# A minibinder against ribosomal protein bL21

The binder covered a surface of the bacterial large ribosomal subunit protein bL21 built mostly of β-strands, where aromatic and aliphatic side chains lay among polar groups and exposed backbone.

Target sequence: MFAVIKTGGKQYSVAAEDTITVMSLAGEPGDKITFEDVLMLVGDNDTKFGAPFVSGASVTGEIVAHSRGPKVIAFKKRRRQNSKRKRGHRQDLTTVKITGLNAG

Starting binder: SMAAYIRRWVRRAKRLMRKYRRAPVAQAALRAFFIVFASSRESPEAGLEAARELAEDVEEDLEEVLRENKEVDRRGLRELRALLRDVERELSQ

The predicted pose of the binder on its target:
Amino acid sequence: MFAVIKTGGKQYSVAAEDTITVMSLAGEPGDKITFEDVLMLVGDNDTKFGAPFVSGASVTGEIVAHSRGPKVIAFKKRRRQNSKRKRGHRQDLTTVKITGLNAG
Amino acid sequence: SMAAYIRRWVRRAKRLMRKYRRAPVAQAALRAFFIVFASSRESPEAGLEAARELAEDVEEDLEEVLRENKEVDRRGLRELRALLRDVERELSQ
């Protein structure tokens, strides 16, 4: 039914037909992609846990668009400065439509 | 044991997902809760970090669904918040 994947150092829970935005991926809008780092598969009757990844599992998607996120300078809870360097750049992001979950 | 905690959390989360099947904001948050399970298998510290991040997201979602008068989503998010509190307590032991 849904999966937890790890990509770009972050985790996402995904189901077919979801749209997610992840750290930048290579490719162009329309390209098909496959996420092989599947941490969990959660079905109606069973749950598969990876060790660390579920063997043979994958999640397929199609790149929809590339974008930039907002400037991320801890405006909420960590409003302390910290190292200064030029930290005001935006993150490059990729929006993906999830097309399938494969249990292997 | 950690494995026993995780099995219990999964059962609770799946029950809530069935109960709140028609509540899309609560459903998305409940699916995200499974990231906490995956992280907890790596270490209790990773699980705590994931649980705290989700708890912050849940508080923001609660404010939004209150403004939008989404009562079923609000109830589901409150139950998820309670589950997260239990998870944080158990991971801190």
């Amino acid at each position: 039914m849904f999966a937890v994947i790890k990509t770009g150092g972050k985790q996402y829970s995904v189901a077919a037909e979801d749209t997610i935005t992840v750290m930048s991926l290579a490719g162009e809008p329309g390209d098909k992609i496959t996420f092989e780092d599947v941490l969990m598969l959660v079905g109606d009757n069973d749950t598969k846990f990876g060790a660390p990844f579920v063997s043979g599992a994958s999640v397929t998607g199609e790149i929809v668009a590339h974008s930039r996120g907002p400037k991320v300078i801890a405006f909420k809870k960590r409003r302390r400065q910290n190292s200064k360097r030029k930290r005001g750049h935006r993150q490059d992001l990729t929006t993906v439509k999830i097309t399938g979950l494969n249990a292997g | 044991s950690m494995a026993a905690y995780i099995r219990r959390w999964v059962r609770r989360a799946k029950r809530l997902m069935r109960k709140y099947r028609r509540a899309p904001v609560a459903q998305a948050a409940l699916r995200a809760f499974f990231i906490v399970f995956a992280s907890s298998r790596e270490s209790p510290e990773a699980g705590l970090e994931a649980a705290r991040e989700l708890a912050e997201d849940v508080e923001e979602d609660l404010e939004e669904v209150l403004r939008e008068n989404k009562e079923v989503d609000r109830r589901g998010l409150r139950e998820l918040r309670a589950l997260l509190r239990d998870v944080e307590r158990e991971l801190s032991q």

Every structure and binding outcome here was computed, not measured.

The binder's second helix supplied most of the starting interface. Its Phe34, Phe37 and Ala38 gathered around target Met40, Ile35 lay against target Gln11 and Tyr12, and Arg31 paired with target Asp18. From the first helix, Ile6 and Met17 reached target Phe49 and Phe2, respectively. Each trial modified the best design so far, called the parent.

## Trial 1: Alanine 32 to aspartate

Changing alanine 32 to aspartate was predicted to strengthen binding greatly. The alanine, on the second helix, had only grazed target Ser13, whereas aspartate hydrogen-bonded to it. A short carboxylate is a good partner for a hydroxyl, and this probably outweighed the loss of the bond between the binder's Arg31 backbone and that serine. The variant became the parent.

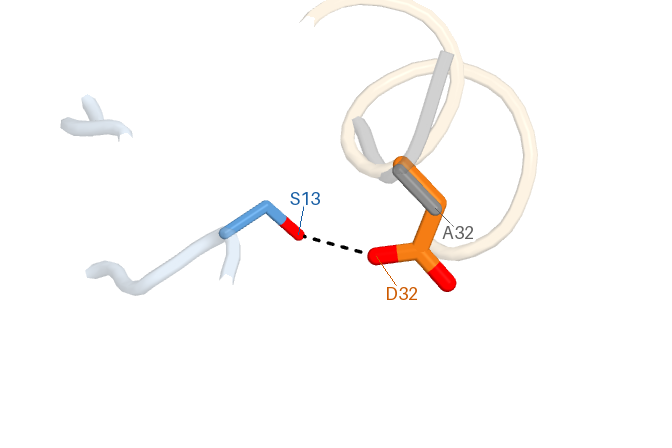
Alanine 32 to aspartate beside target Ser13, with the old side chain gray, the new one orange and the target blue. Only one of the repeated predictions is pictured each time, with dashes for its possible hydrogen bonds; the text goes by what most predictions agree on, which may be fewer bonds.

## Trial 2: Arginine 31 to proline, aspartate 32 to phenylalanine

With arginine 31 changed to proline and aspartate 32 to phenylalanine, the design ended up a far weaker predicted binder. In the parent, Arg31 had engaged target Phe2 and Asp18, and Asp32 had bonded to target Ser13. The variant could not be placed reliably. Removing both polar anchors may have sufficed, and proline could also have distorted the helix.

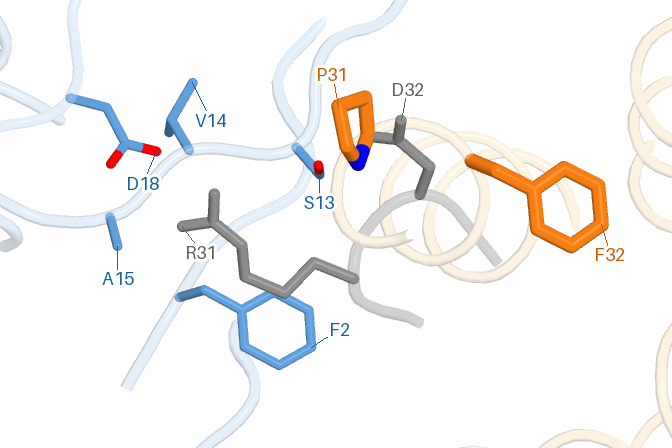
Arginine 31 to proline and aspartate 32 to phenylalanine, overlaid on the parent's pose near target Phe2, Ser13 and Asp18.

## Trial 3: Lysine 14 to methionine, arginine 31 to phenylalanine

Lysine 14 to methionine with arginine 31 to phenylalanine came out far behind the parent in the prediction. From the first helix, Lys14 had hydrogen-bonded to target Thr47 and the backbone of target Gly43 and Asp46. Methionine cannot donate such bonds, nor can phenylalanine form a salt bridge with target Asp18. Either loss might explain why no dependable pose emerged.

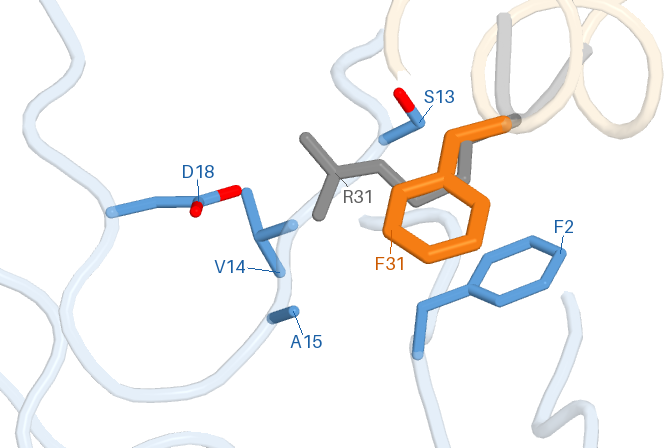
Arginine 31 to phenylalanine, overlaid on the parent's pose near target Phe2, Ser13 and Asp18.

## Trial 4: Isoleucine 6 to methionine, glutamate 42 to aspartate

Isoleucine 6 to methionine and glutamate 42 to aspartate together reduced computed affinity. Ile6 had rested on target Phe49, but the more flexible methionine found no lasting partner. Glu42, on the second helix, had formed a salt bridge with target Lys6. Aspartate, one carbon shorter, merely brushed target Gln11, suggesting that reach mattered as well as charge. The two effects could not be separated.

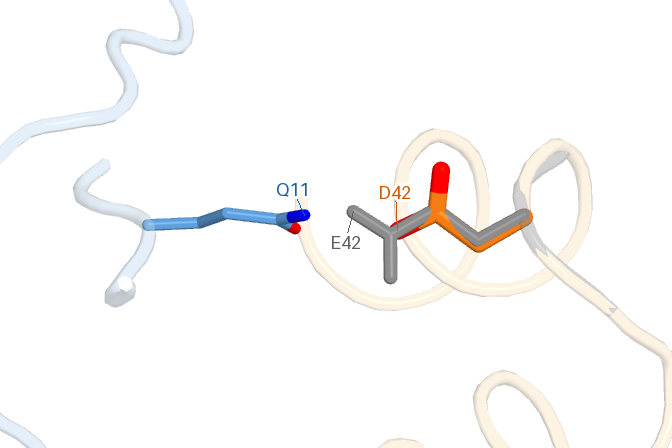
Glutamate 42 to aspartate near target Gln11, with the parent overlaid on the new pose.

## Trial 5: Arginine 31 to methionine

Arginine 31 to methionine was predicted to weaken binding. Methionine kept the contact with target Phe2 and also lay against target Ser13 and Val14, but the salt bridge to target Asp18 disappeared. The added packing apparently did not repay leaving that carboxylate without a partner.

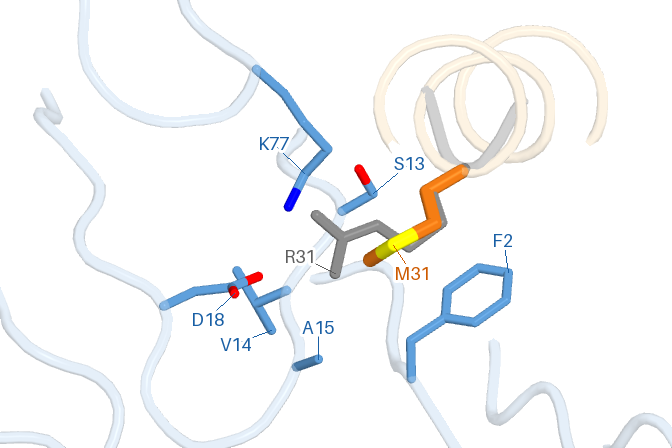
Arginine 31 to methionine near target Phe2, Ser13, Val14 and Asp18, with the parent overlaid on the new pose.

## Trial 6: Alanine 38 to leucine

Changing alanine 38 to leucine produced a weaker modelled binder. Alanine had fitted against target Leu39 and Met40, and leucine additionally reached target Val4. However, the binder shifted: its Ile6 left target Phe49, and its Lys14 lost the backbone of target Gly43 and Asp46. The larger side chain seemed to act as a wedge where the helix needed to lie close.

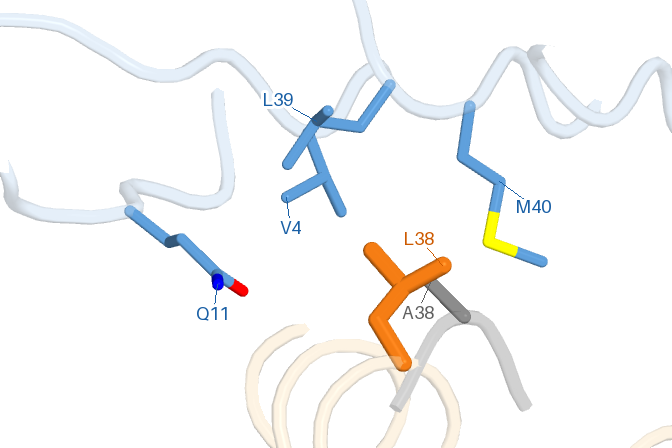
Alanine 38 to leucine among target Val4, Gln11, Leu39 and Met40.

## Trial 7: Isoleucine 35 to leucine, phenylalanine 37 to arginine

The prediction put isoleucine 35 to leucine with phenylalanine 37 to arginine far behind the parent. Leu35 retained target Gln11 and Tyr12 and added target Val4 and Ser13. Arg37 leaned on target Phe49, whereas phenylalanine had skimmed target Met40. The same first-helix contacts vanished as in the previous trial, again suggesting that local gains had cost the binder its wider fit.

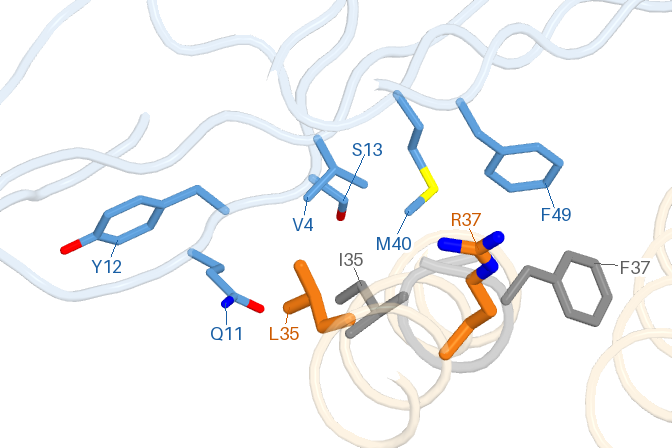
Isoleucine 35 to leucine and phenylalanine 37 to arginine near target Gln11, Tyr12, Met40 and Phe49.

## Trial 8: Alanine 82 to arginine, arginine 85 to glutamate

Alanine 82 to arginine combined with arginine 85 to glutamate lowered predicted affinity. Both positions lay on the fourth helix and had no persistent contact with the target before or after mutation. The contacts did not explain the decline.

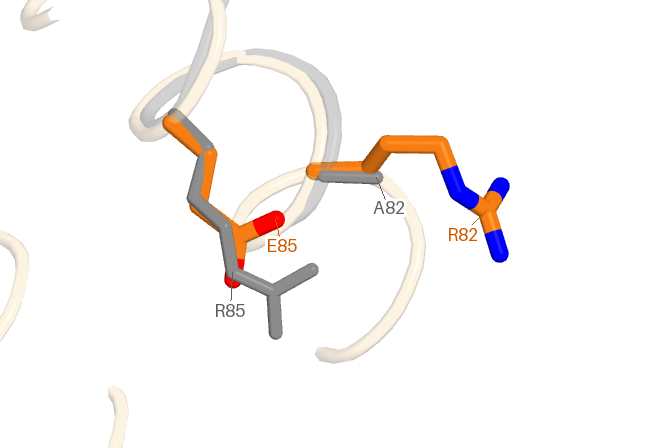
Alanine 82 to arginine and arginine 85 to glutamate, with the parent overlaid on the new pose and no target residue nearby.

## Trial 9: Lysine 14 to arginine, phenylalanine 34 to isoleucine

Lysine 14 to arginine with phenylalanine 34 to isoleucine was predicted to weaken binding severely, and the binder's placement became uncertain. Arginine preserved the charge, but its broad guanidinium group may have fitted poorly where lysine had bonded around target Gly43. Isoleucine remained hydrophobic but lacked the ring that had lain against target Phe2 and Val42. Either mutation could have been responsible.

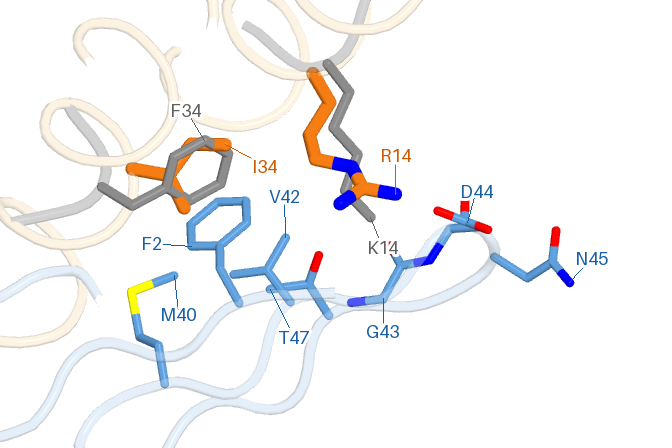
Lysine 14 to arginine and phenylalanine 34 to isoleucine, overlaid on the parent's pose near target Phe2, Val42, Gly43 and Thr47.

## Trial 10: Methionine 17 to phenylalanine, isoleucine 35 to serine

Changing methionine 17 to phenylalanine and isoleucine 35 to serine left a much weaker predicted binder, with no trustworthy pose. A rigid ring may have crowded target Phe2, where the pliable Met17 had rested. Small, polar serine offered little of the surface that Ile35 had laid against target Gln11 and Tyr12.

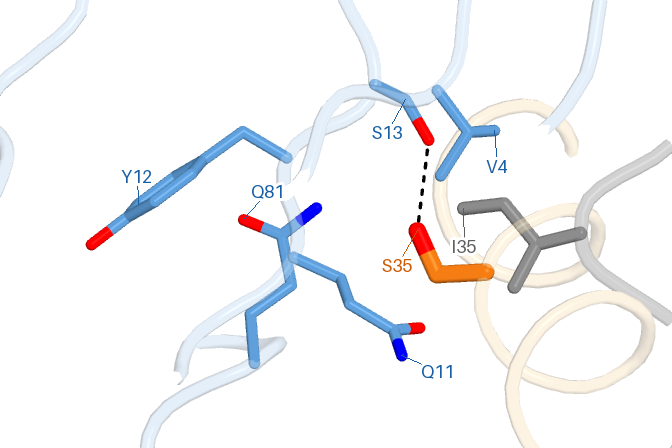
Isoleucine 35 to serine near target Val4, Gln11, Tyr12 and Ser13.

## Trial 11: Alanine 28 to arginine, arginine 41 to glutamine

Alanine 28 to arginine with arginine 41 to glutamine came out ahead of the parent in the calculation. On the second helix, Arg28 just reached target Ser13, where alanine had made no stable contact. Gln41 kept arginine's hydrogen bond to the backbone of target Gly50 but gave up its packing against target Phe49, which binder Arg7 and Val10 now contacted. Binder Arg31 also gained a bond to the backbone of target Ser13. The benefit may have come from these adjustments, and both mutations were carried forward.

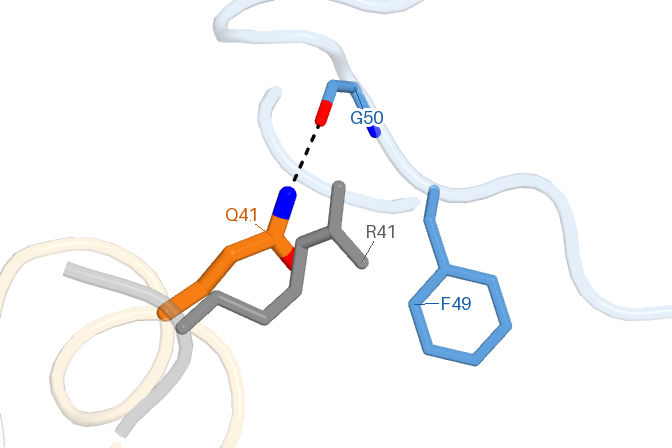
Arginine 41 to glutamine beside target Phe49 and Gly50.

## Trial 12: Glutamate 71 to proline

The mutation of glutamate 71 to proline was roughly neutral for predicted affinity. Neither residue engaged the target from this fourth-helix position. Although proline often disrupts helices, it appeared tolerated here. The parent was retained.

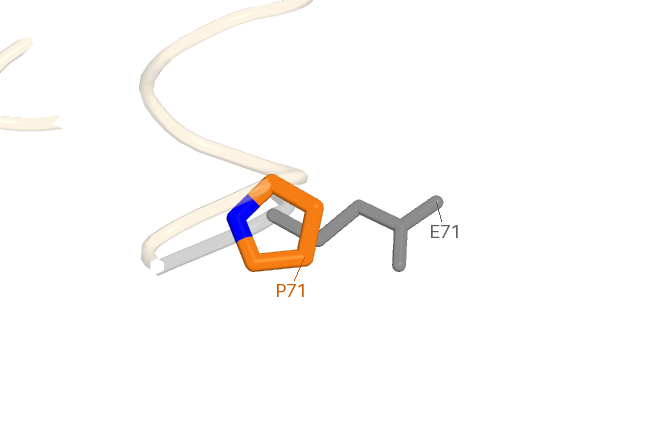
Glutamate 71 to proline, with no target residue close enough to draw.

## Trial 13: Valine 72 to glutamate

Valine 72 to glutamate was predicted to weaken binding greatly. Neither side chain held a contact with the target, and binder Phe37 even gained packing against target Met40, so the interface offered no explanation. A charge in place of valine may have disturbed the fourth helix's packing within the binder.

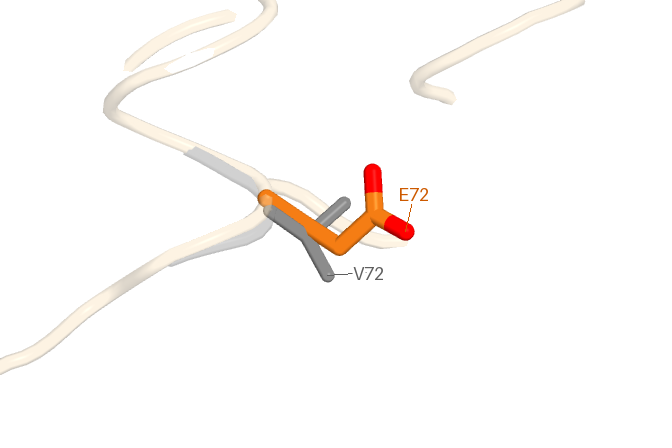
Valine 72 to glutamate, with no target residue in range.

## Trial 14: Arginine 31 to methionine, phenylalanine 37 to valine

With arginine 31 changed to methionine and phenylalanine 37 to valine, the design ended up a stronger predicted binder and became the parent. Met31 preserved arginine's packing against target Phe2, Ser13 and Val14, while binder Arg28 took over the salt bridge to target Asp18 and hydrogen bonds to target Ser13. Val37 settled against target Met40, which phenylalanine had only grazed. Binder Arg7 lost target Phe49, and binder Gln41 its bond to target Gly50.

In trial 5, methionine 31 had lowered predicted affinity when position 28 was still alanine. The replacement charge one helical turn away plausibly made the difference, although Val37 may also have contributed.

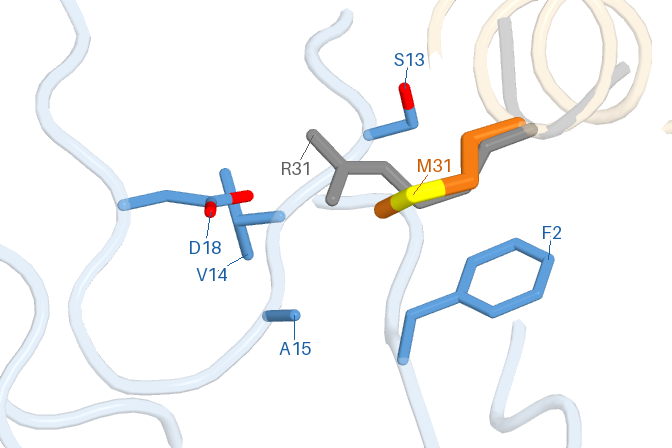
Arginine 31 to methionine beside target Phe2, Ser13, Val14 and Asp18.

## Trial 15: Phenylalanine 34 to histidine, alanine 38 to glutamate

Phenylalanine 34 to histidine with alanine 38 to glutamate fell far behind the parent in the prediction, yielding no reliable complex. Phe34 had covered target Phe2 and Val42, and Ala38 had nestled against target Leu39 and Met40. A polar ring and a carboxylate were probably costly to bury on this hydrophobic surface, and glutamate added bulk where leucine had already fared poorly.

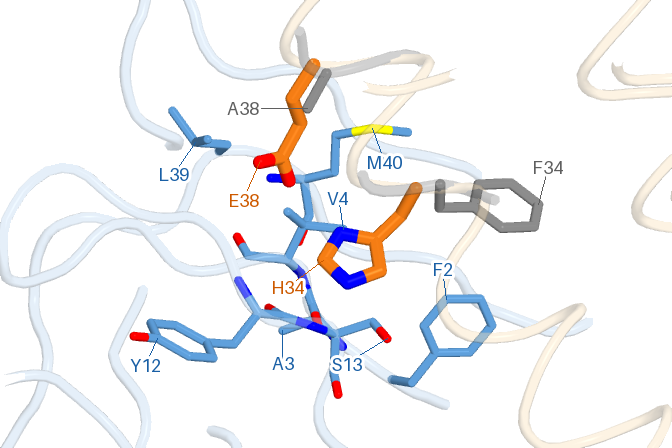
Phenylalanine 34 to histidine and alanine 38 to glutamate, overlaid on the parent's pose near target Phe2, Leu39 and Met40.

## Trial 16: Glutamine 41 to arginine, arginine 74 to tyrosine

Glutamine 41 to arginine with arginine 74 to tyrosine left computed affinity about the same. Gln41 lay against target Phe49 in this parent. Arginine did likewise and restored the bond to the backbone of target Gly50, perhaps too exposed to water to add much. Position 74, on the fourth helix, stayed out of the interface. Neither mutation was kept.

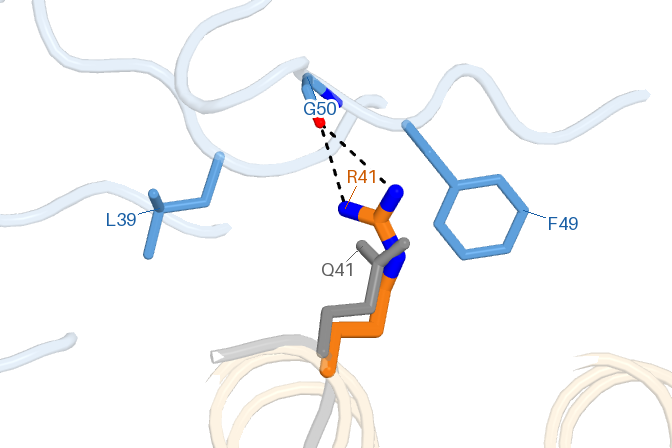
Glutamine 41 to arginine near target Leu39, Phe49 and Gly50.

## The best design and what the target favored

The best design came from trial 14 and was predicted to bind far better than the start. It carried alanine 28 to arginine, arginine 31 to methionine, alanine 32 to aspartate, phenylalanine 37 to valine and arginine 41 to glutamine.

Final binder: SMAAYIRRWVRRAKRLMRKYRRAPVAQRALMDFFIVVASSQESPEAGLEAARELAEDVEEDLEEVLRENKEVDRRGLRELRALLRDVERELSQ

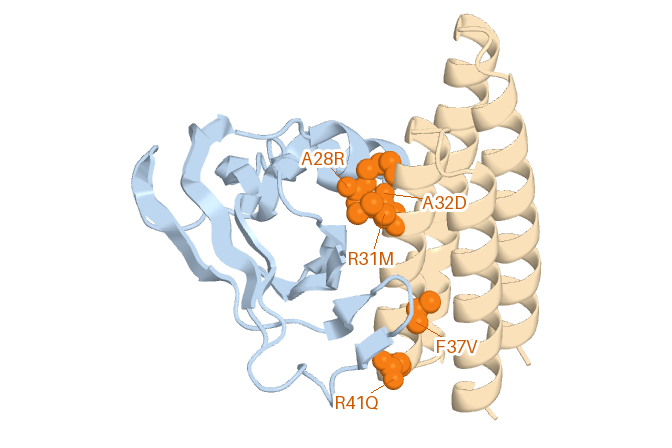
The final complex, with the target pale blue, the binder pale orange and side chains differing from the start as orange spheres.

The predictions favored a second helix with a close-fitting hydrophobic face: Phe34 on target Phe2 and Val42, Ile35 along target Gln11 to Ser13, and Val37 and a small Ala38 against target Met40. Around it they favored polar partners: Asp32 for target Ser13, Glu42 for target Lys6, and an arginine for target Asp18. Methionine suited position 31 only in the design where Arg28 supplied that charge, while position 41 appeared to accept glutamine or arginine. On the first helix, the best designs kept Lys14 bonded to the target's loop backbone, with Ile6 and Met17 against target Phe49 and Phe2.

The predictions disfavored bulk at binder position 38, an unpartnered target Asp18, and extra packing gained at the first helix's expense. Polar replacements at binder positions 34, 35 and 38 also fared badly, though only paired mutations tested them. Even outside the interface, the predictions favored keeping the binder's hydrophobic Val72 over a charged glutamate.